# Antibody Fv changes against a DEK-C domain-containing protein

The target was a DEK-C domain-containing protein from Euphorbiaceae, possibly just one domain of it.

Target sequence: MEPEVSRELEKKIAKRVRKILERENLYQMTEKKVREIASKELEISLVNEPFKAIVNRAVEDFLVKLRNQTQKTSLQVQEEFKAKRRSK

Starting Fv, numbered sequentially along each chain: VH: EVKLVESGGGLVKPGGSLKLSCAASGFTFSKYWMSWVRQTPEKRLEWVVSINEDGYPAYLDSVKGRFTVSRDNARNILYLQMTSLRSEDTAMYFCARSYYVSYGYPTGFDVWGAGTSVTVSS VL: DVLMTQTPLSLPVSLGDQASISCRSSQTESILRPFISADWFLQKPGQSPKLLIYKDSNRFSGVPDRFSGSGSGTDFTLKISRVEAEDLGVYYCFQNLFGLYTFGGGTKLEIK

Backbone model:
Amino acid sequence: MEPEVSRELEKKIAKRVRKILERENLYQMTEKKVREIASKELEISLVNEPFKAIVNRAVEDFLVKLRNQTQKTSLQVQEEFKAKRRSK
Amino acid sequence: EVKLVESGGGLVKPGGSLKLSCAASGFTFSKYWMSWVRQTPEKRLEWVVSINEDGYPAYLDSVKGRFTVSRDNARNILYLQMTSLRSEDTAMYFCARSYYVSYGYPTGFDVWGAGTSVTVSS
Amino acid sequence: DVLMTQTPLSLPVSLGDQASISCRSSQTESILRPFISADWFLQKPGQSPKLLIYKDSNRFSGVPDRFSGSGSGTDFTLKISRVEAEDLGVYYCFQNLFGLYTFGGGTKLEIK
Repeated sequence: MEPEVSRELEKKIAKRVRKILERENLYQMTEKKVREIASKELEISLVNEPFKAIVNRAVEDFLVKLRNQTQKTSLQVQEEFKAKRRSK
Repeated sequence: EVKLVESGGGLVKPGGSLKLSCAASGFTFSKYWMSWVRQTPEKRLEWVVSINEDGYPAYLDSVKGRFTVSRDNARNILYLQMTSLRSEDTAMYFCARSYYVSYGYPTGFDVWGAGTSVTVSS
Repeated sequence: DVLMTQTPLSLPVSLGDQASISCRSSQTESILRPFISADWFLQKPGQSPKLLIYKDSNRFSGVPDRFSGSGSGTDFTLKISRVEAEDLGVYYCFQNLFGLYTFGGGTKLEIK
């Protein structure tokens, strides 16, 4: 039986996932790693449902935003973005 | 006829410098993102650098700080200034035009020159 | 590191055969895998590369329809339905992942 997740907790998880993806090297990041890092930082196990689905949704939302940003930005902004991700 | 012609290759010692040129004709050069792609003696292809229409570059990490790409849109010339050359820089250097941009990076190289040879050897 | 593993390294054929060349990105579990697509090039002996296929399956202008490309996830395939003499040479796949550019190692299409 999967417990329901409060709206507040769901938003907290999504915000944490966004923060993780903004700082980490995306070339080395997997959905599993995101769940593991978010679990550690929130001190909540997020590796099973329903939390797994929430984390994966937040990753997908980040990637949609990333796709939209990169379609319309200059090469300068793209290289700055890439450099930030690789410095990790 | 769309055409790219590279020049400026040669034999140089490690630590030396060369400046490559690519003369473009048959298209509106100033509107295209341009790239340098090299082919090693082992026939491996490796992207080196790209430059957008505004002159902003993106480099392969191993050449950052040693190579400088530039463009002269009035003369339709793409340049590659290479310094601190190493043996692993030995390759045929191709000038390439990007057909499209994928997520802010040039790709789909639809026009290539014949290349200019660079050999870095003691 | 991001790699494009291309197989086979050599593909001997008779004229008229079907040929199939595969590329696989090392980014199989990466969150960035939805952004991966492949371009394909042919380099004939003594020539520079020529664009054949872009964004997995789009034939570039002037490329015969016997060439087809496909992609699923991190796996990409180039097929030639009936090999002709003009098709001989080395085929390269190519990936651009947010400025991380990777060519495959090449597949030499040659006569048996």

All structures and effects on binding here are a model's presumably reasonable estimates, and none was measured.

## Trial 1: light-chain p.Ser30Asn + p.Gly99Ser

This pair gave a large predicted loss against the starting design, which remained the current lead. In CDR-L1, Ser30 had only grazed the target's Leu26–Thr30 loop, whereas Asn30 hydrogen-bonded to the backbone of Leu26 and Tyr27. In CDR-L3, Ser99 lost glycine's backbone hydrogen bond to target Lys82. Glycine may have allowed a backbone shape that serine disfavored.

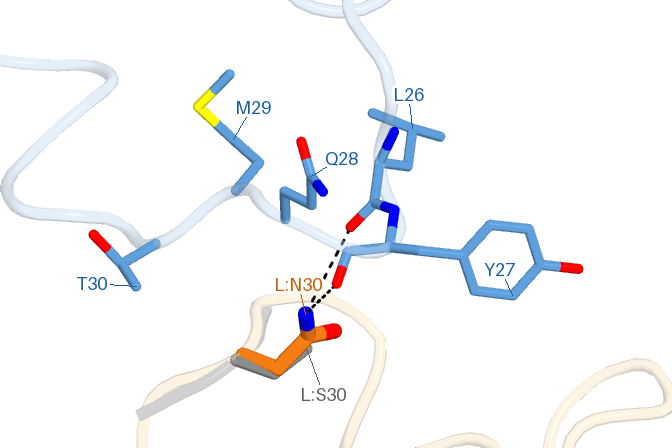
Light-chain p.Ser30Asn beside target Leu26–Thr30, with the old side chain gray, the new one orange and target residues blue. Dashes in these pictures mark polar contacts in a single prediction; the text counts only contacts that most of the models share.

## Trial 2: heavy-chain p.Tyr103Asp + p.Pro106Tyr + light-chain p.Ser30Thr

These changes were predicted to be beneficial, and the design became the current lead. In CDR-H3, Asp103 gave up tyrosine's packing on target Arg67 and Thr70 and merely brushed Lys72, while position 106 made no steady contact either way. Light-chain Thr30, like serine, skimmed the target loop.

The pose shifted: heavy-chain Trp33 gained packing on target Ser74 and Gln78, and heavy-chain Asp61 formed a salt bridge with target Arg85. No single change could be credited.

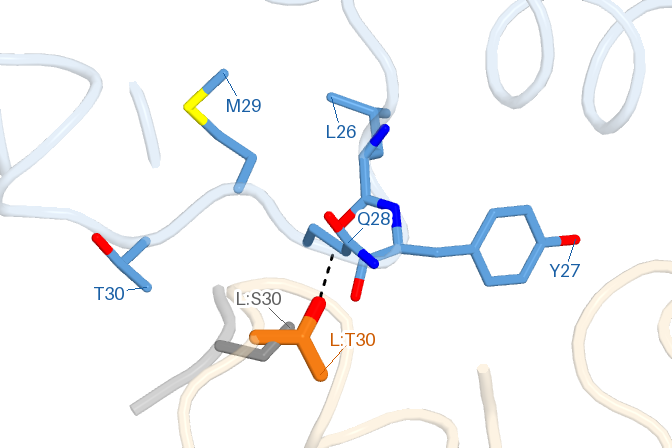
Light-chain p.Ser30Thr with target residues Leu26 through Thr30.

## Trial 3: heavy-chain p.Tyr56Arg + light-chain p.Phe35Trp

The predicted effect was neutral, so neither change was kept. In CDR-H2, Arg56 lost tyrosine's packing on target Leu75, Gln76 and Glu79. In CDR-L1, Trp35 retained phenylalanine's contacts with Leu63 and Arg67 on the target helix and added Val64. That surface apparently had room for a larger ring, though a gain and a loss could have cancelled.

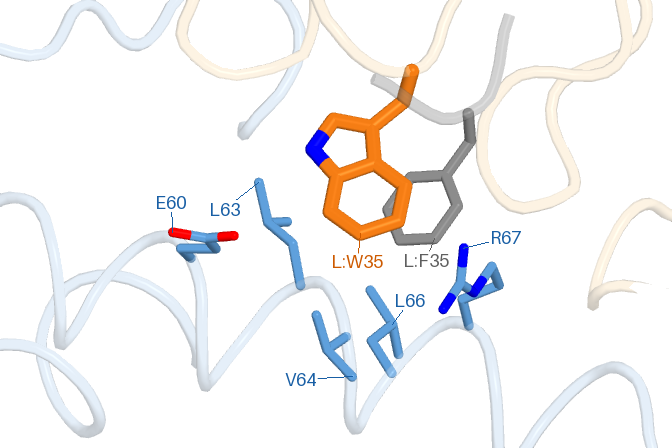
Light-chain p.Phe35Trp near target Leu63, Val64 and Arg67.

## Trial 4: heavy-chain p.Asp103Glu + light-chain p.Leu32Phe

The modelled interaction got much weaker, and the current lead stood. Heavy-chain Glu103 lost aspartate's faint touch on target Lys72. In CDR-L1, Phe32 kept leucine's packing on target Leu26, Tyr27 and Leu63 but lost Phe81. Light-chain Gln27 and Leu97 also lost contacts with target Tyr27, suggesting that the bulkier ring disturbed its neighbors.

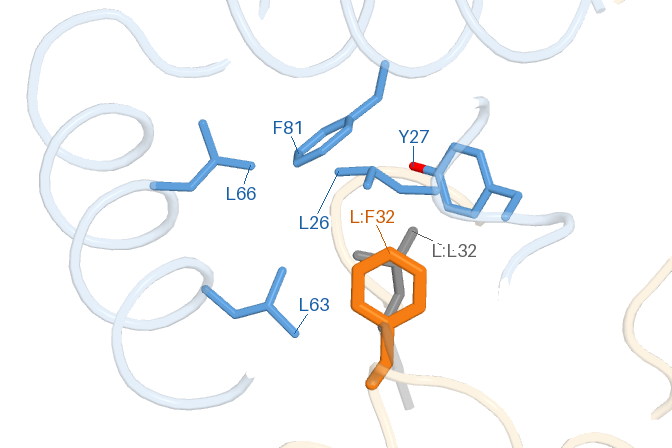
Light-chain p.Leu32Phe among target Leu26, Tyr27, Leu63, Leu66 and Phe81.

## Trial 5: heavy-chain p.Tyr106Ala + light-chain p.Phe98Ser

A large predicted loss ruled this pair out. Heavy-chain position 106 had no steady target contact before or after. In CDR-L3, Ser98 preserved the backbone hydrogen bond to target Tyr27 but lost phenylalanine's packing on Leu66 and Phe81. A small polar side chain probably could not cover those hydrophobic residues.

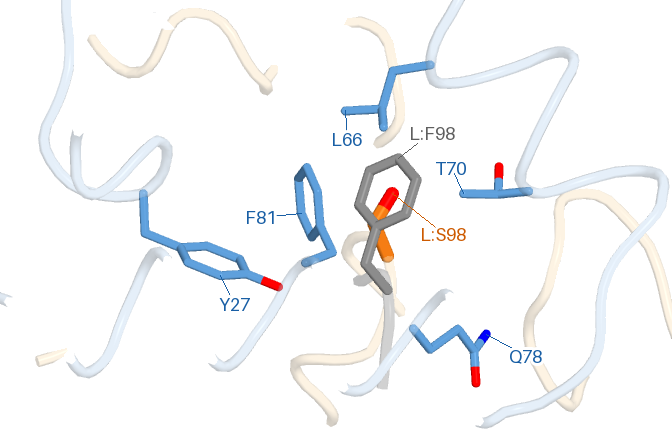
Light-chain p.Phe98Ser, shown with target Tyr27, Leu66 and Phe81.

## Trial 6: heavy-chain p.Glu53Pro + light-chain p.Leu100Arg

The modelled interaction got stronger, making this design the current lead. Neither residue at CDR-H2 position 53 contacted the target steadily. In CDR-L3, leucine had packed on target Tyr27, Lys82 and Arg85, and Arg100 kept only Tyr27.

Light-chain Gln27 gained packing on target Tyr27, as did light-chain Phe98 on Leu63, while heavy-chain Trp33 and Asn52 left target Leu75. The interface thus leaned further toward the light chain, although the contacts did not reveal which change helped.

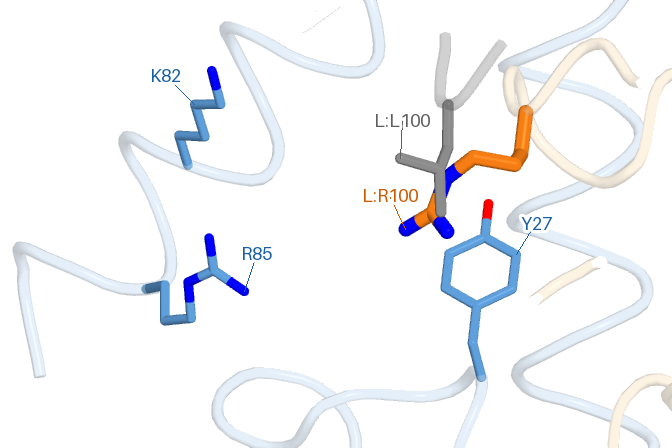
Light-chain p.Leu100Arg alongside target Tyr27, Lys82 and Arg85.

## Trial 7: heavy-chain p.Tyr100Leu + p.Ser102Asp + light-chain p.Glu29Asp

These changes were predicted to be neutral and were dropped. Neither CDR-H3 position made steady contact before or after. Light-chain Glu29 had brushed target Thr30 and Glu31, and the shorter aspartate brushed only Thr30. The salt bridge from light-chain Arg33 to target Glu31 disappeared, so it may have been dispensable.

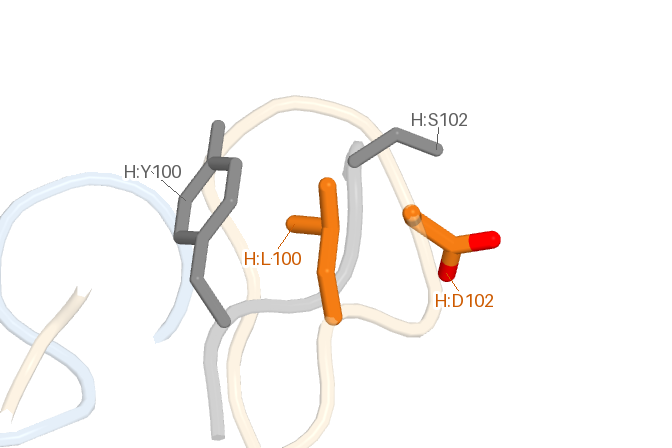
Heavy-chain p.Tyr100Leu + p.Ser102Asp, with no target residue close enough to draw.

## Trial 8: heavy-chain p.Tyr56Phe + light-chain p.Arg33Asn

The result was a predicted loss, leaving the current lead in place. Heavy-chain Tyr56 no longer had a steady contact, and Phe56 only grazed target Glu80. In CDR-L1, uncharged Asn33 lost arginine's salt bridge to target Glu31. Since trial 7 had tolerated losing that bridge, the accompanying pose shift may have mattered more: light-chain Val2 and Gln27 stopped packing on target Tyr27.

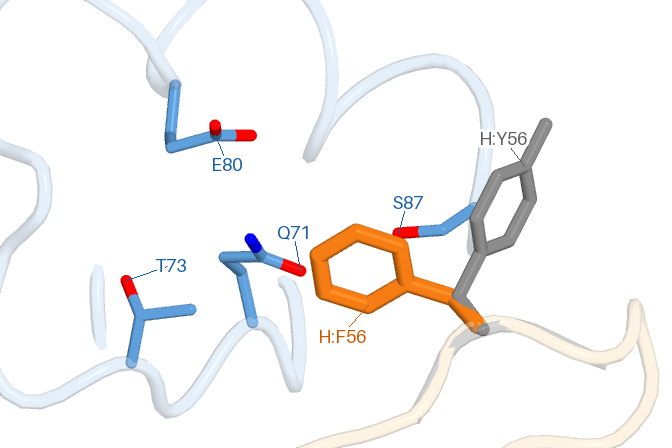
Heavy-chain p.Tyr56Phe with target Gln71, Thr73, Glu80 and Ser87, the old binder overlaid on the new pose.

## Trial 9: heavy-chain p.Lys31Asn + p.Trp33Gly

Predicted binding stayed about the same, and the current lead was retained. In CDR-H1, position 31 lacked steady contact either way, and Gly33 lost tryptophan's glancing touches on target Lys72, Thr73 and Ser74. The pose shifted, but the large ring evidently contributed little by this stage.

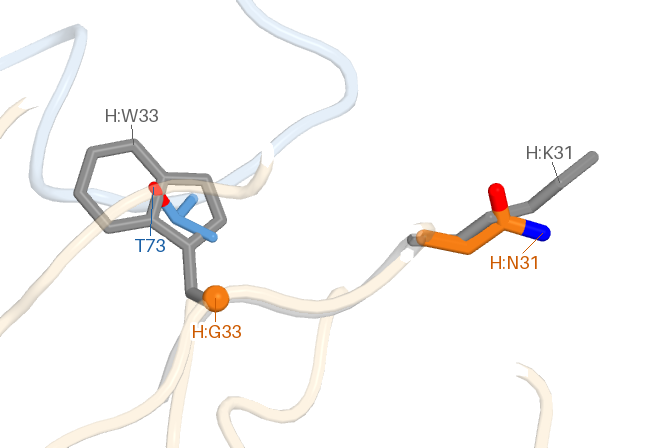
Heavy-chain p.Lys31Asn + p.Trp33Gly near target Thr73, with the old binder superposed on the new pose.

## Trial 10: heavy-chain p.Asn52Asp + p.Tyr56Phe + light-chain p.Phe98Met

This combination was predicted to be strongly deleterious and was discarded. Neither heavy-chain position had steady contact before or after. Light-chain Met98 kept the backbone hydrogen bond to target Tyr27 and packed on Tyr27 and Leu66, but lost phenylalanine's contacts with Leu63 and Arg67. The pose moved, and light-chain Val2 and Gln27 released target Tyr27. A flexible side chain may have braced the helix less well than a flat ring.

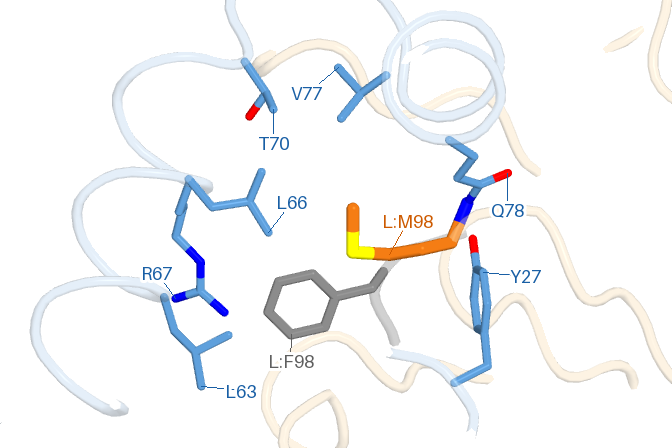
Light-chain p.Phe98Met amid target Tyr27, Leu63, Leu66 and Arg67.

## Trial 11: heavy-chain p.Tyr56Glu + p.Tyr106Leu

There was no appreciable predicted gain or loss, so neither change carried forward. Heavy-chain position 56 remained without steady contact. Tyr106 had skimmed target Gln71 and Lys72, and Leu106 skimmed just Gln71, while heavy-chain Tyr100 gained packing on Gln78. Such peripheral positions seemed to tolerate quite different chemistry.

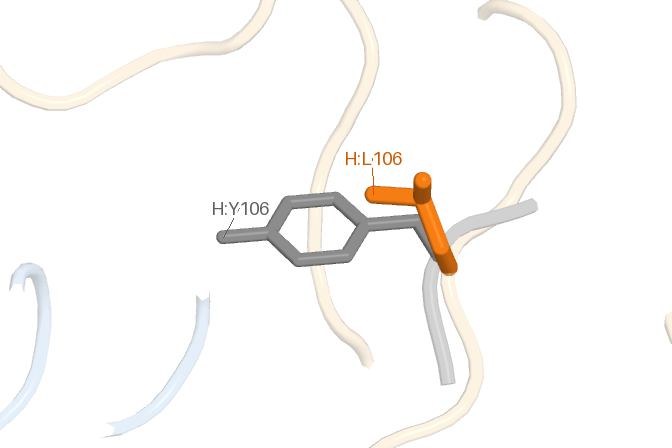
Heavy-chain p.Tyr106Leu, with the old binder laid over the new pose and no target residue near enough to show.

## Trial 12: light-chain p.Thr30Asp + p.Arg100Ile

These changes brought a large predicted loss and were rejected. Light-chain Thr30 had packed on target Gln28, and Arg100 on target Tyr27. The variant could not be placed reliably, so its contacts offered no explanation. A negative charge beside the loop backbone or branching at position 100 might have been responsible.

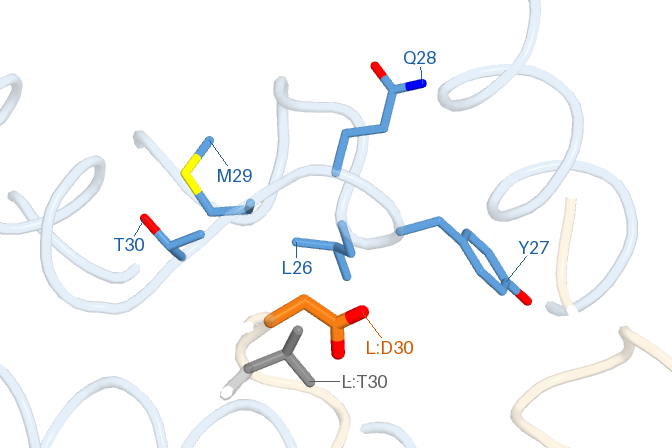
Light-chain p.Thr30Asp next to target Leu26–Thr30.

## Trial 13: light-chain p.Leu97Asn + p.Phe98Met

The modelled interaction got weaker, and the current lead held. In CDR-L3, Asn97 kept leucine's packing and backbone hydrogen bond with target Tyr27. Met98 again retained Leu66 but lost target Leu63 and Arg67, consistent with a preference for the ring. In the shifted pose, light-chain Thr30 gained hydrogen bonds to the target loop's backbone, while light-chain Val2 and Gln27 lost their packing on Tyr27.

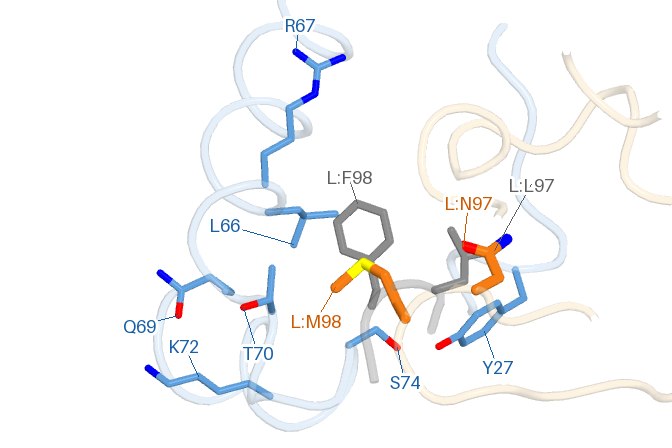
Light-chain p.Leu97Asn + p.Phe98Met with target Tyr27, Leu66, Arg67 and Thr70.

## Trial 14: heavy-chain p.Tyr105Phe + light-chain p.Phe35Val

Predicted to be strongly deleterious, this pair was not kept. Without its hydroxyl, CDR-H3 residue 105 packed on target Thr70 instead of Gln71. Light-chain Val35 held target Leu63 and Arg67 but lost Val64, probably because it lacked phenylalanine's reach. The pose shifted, costing light-chain packing on target Tyr27 and Gln28.

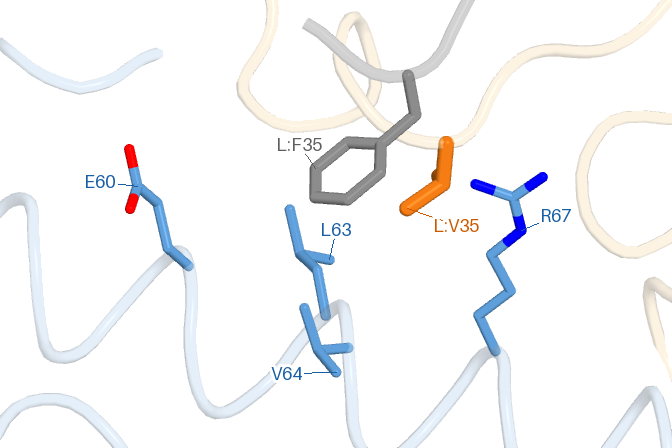
Light-chain p.Phe35Val facing target Glu60, Leu63, Val64 and Arg67.

## Trial 15: heavy-chain p.Tyr106Trp + light-chain p.Phe35Asp

The outcome was a large predicted loss, and both changes were dropped. Heavy-chain Trp106 packed on target Gln71, which tyrosine had only brushed. Light-chain Asp35 formed a salt bridge with target Arg67 but abandoned Leu63 and Val64. As the pose moved, light-chain Leu32 also lost Leu63. The charge pair apparently could not replace hydrophobic coverage.

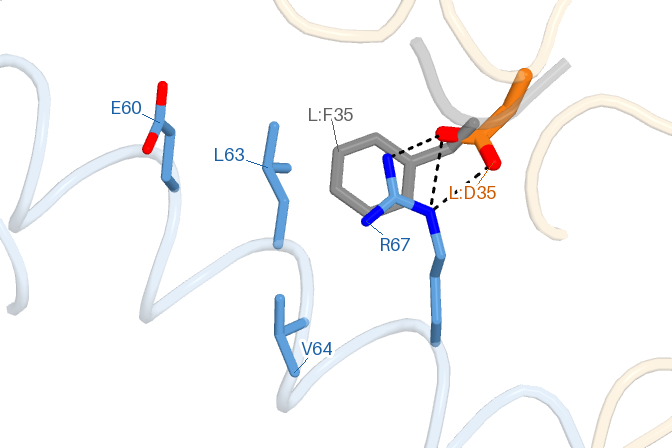
Light-chain p.Phe35Asp opposite target Glu60, Leu63, Val64 and Arg67.

## The final design and what the target wants

The best design came from trial 6, carrying heavy-chain p.Glu53Pro + p.Tyr103Asp + p.Pro106Tyr and light-chain p.Ser30Thr + p.Leu100Arg. It showed a large predicted gain over the start, with a confidently modelled interface.

Final sequence: VH: EVKLVESGGGLVKPGGSLKLSCAASGFTFSKYWMSWVRQTPEKRLEWVVSINPDGYPAYLDSVKGRFTVSRDNARNILYLQMTSLRSEDTAMYFCARSYYVSDGYYTGFDVWGAGTSVTVSS VL: DVLMTQTPLSLPVSLGDQASISCRSSQTETILRPFISADWFLQKPGQSPKLLIYKDSNRFSGVPDRFSGSGSGTDFTLKISRVEAEDLGVYYCFQNLFGRYTFGGGTKLEIK

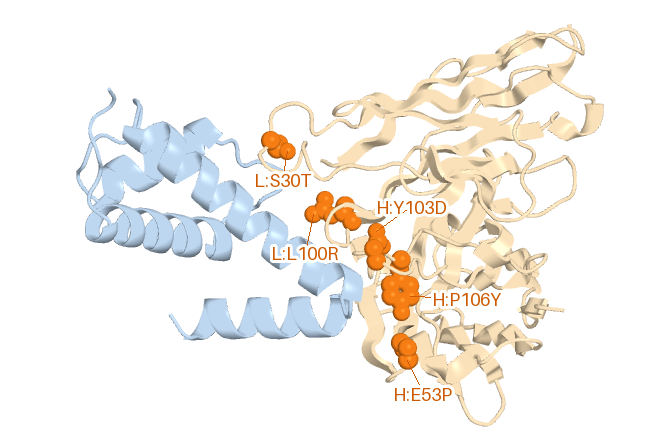
The final complex, with the target pale blue, the binder pale orange and side chains differing from the start as orange spheres.

The predictions favored a light-chain grip on the target's Leu26–Thr30 loop and the helix bearing Leu63, Val64, Leu66 and Arg67. Light-chain Val2, Gln27, Leu32, Leu97 and Arg100 packed around target Tyr27, while light-chain Gln27, Leu97 and Phe98 hydrogen-bonded with it. Light-chain Ile31, never varied, paired backbones with target Met29 and packed on Val59 and Leu63.

On the light chain, the favored side chains were a large aromatic at 35, phenylalanine at 98, leucine at 32, a small hydroxyl-bearing residue at 30 and, less clearly, arginine at 33 and 100. The heavy chain contributed mainly Tyr105 against target Gln71, and tolerated changes at 31, 33, 56, 100, 102 and 106.

With the caveat that every change was tested alongside others, the predictions argued against shrinking or charging the rings at light-chain 35 and 98, enlarging light-chain 32, or trading packing on target Tyr27 and Leu63 for new polar contacts.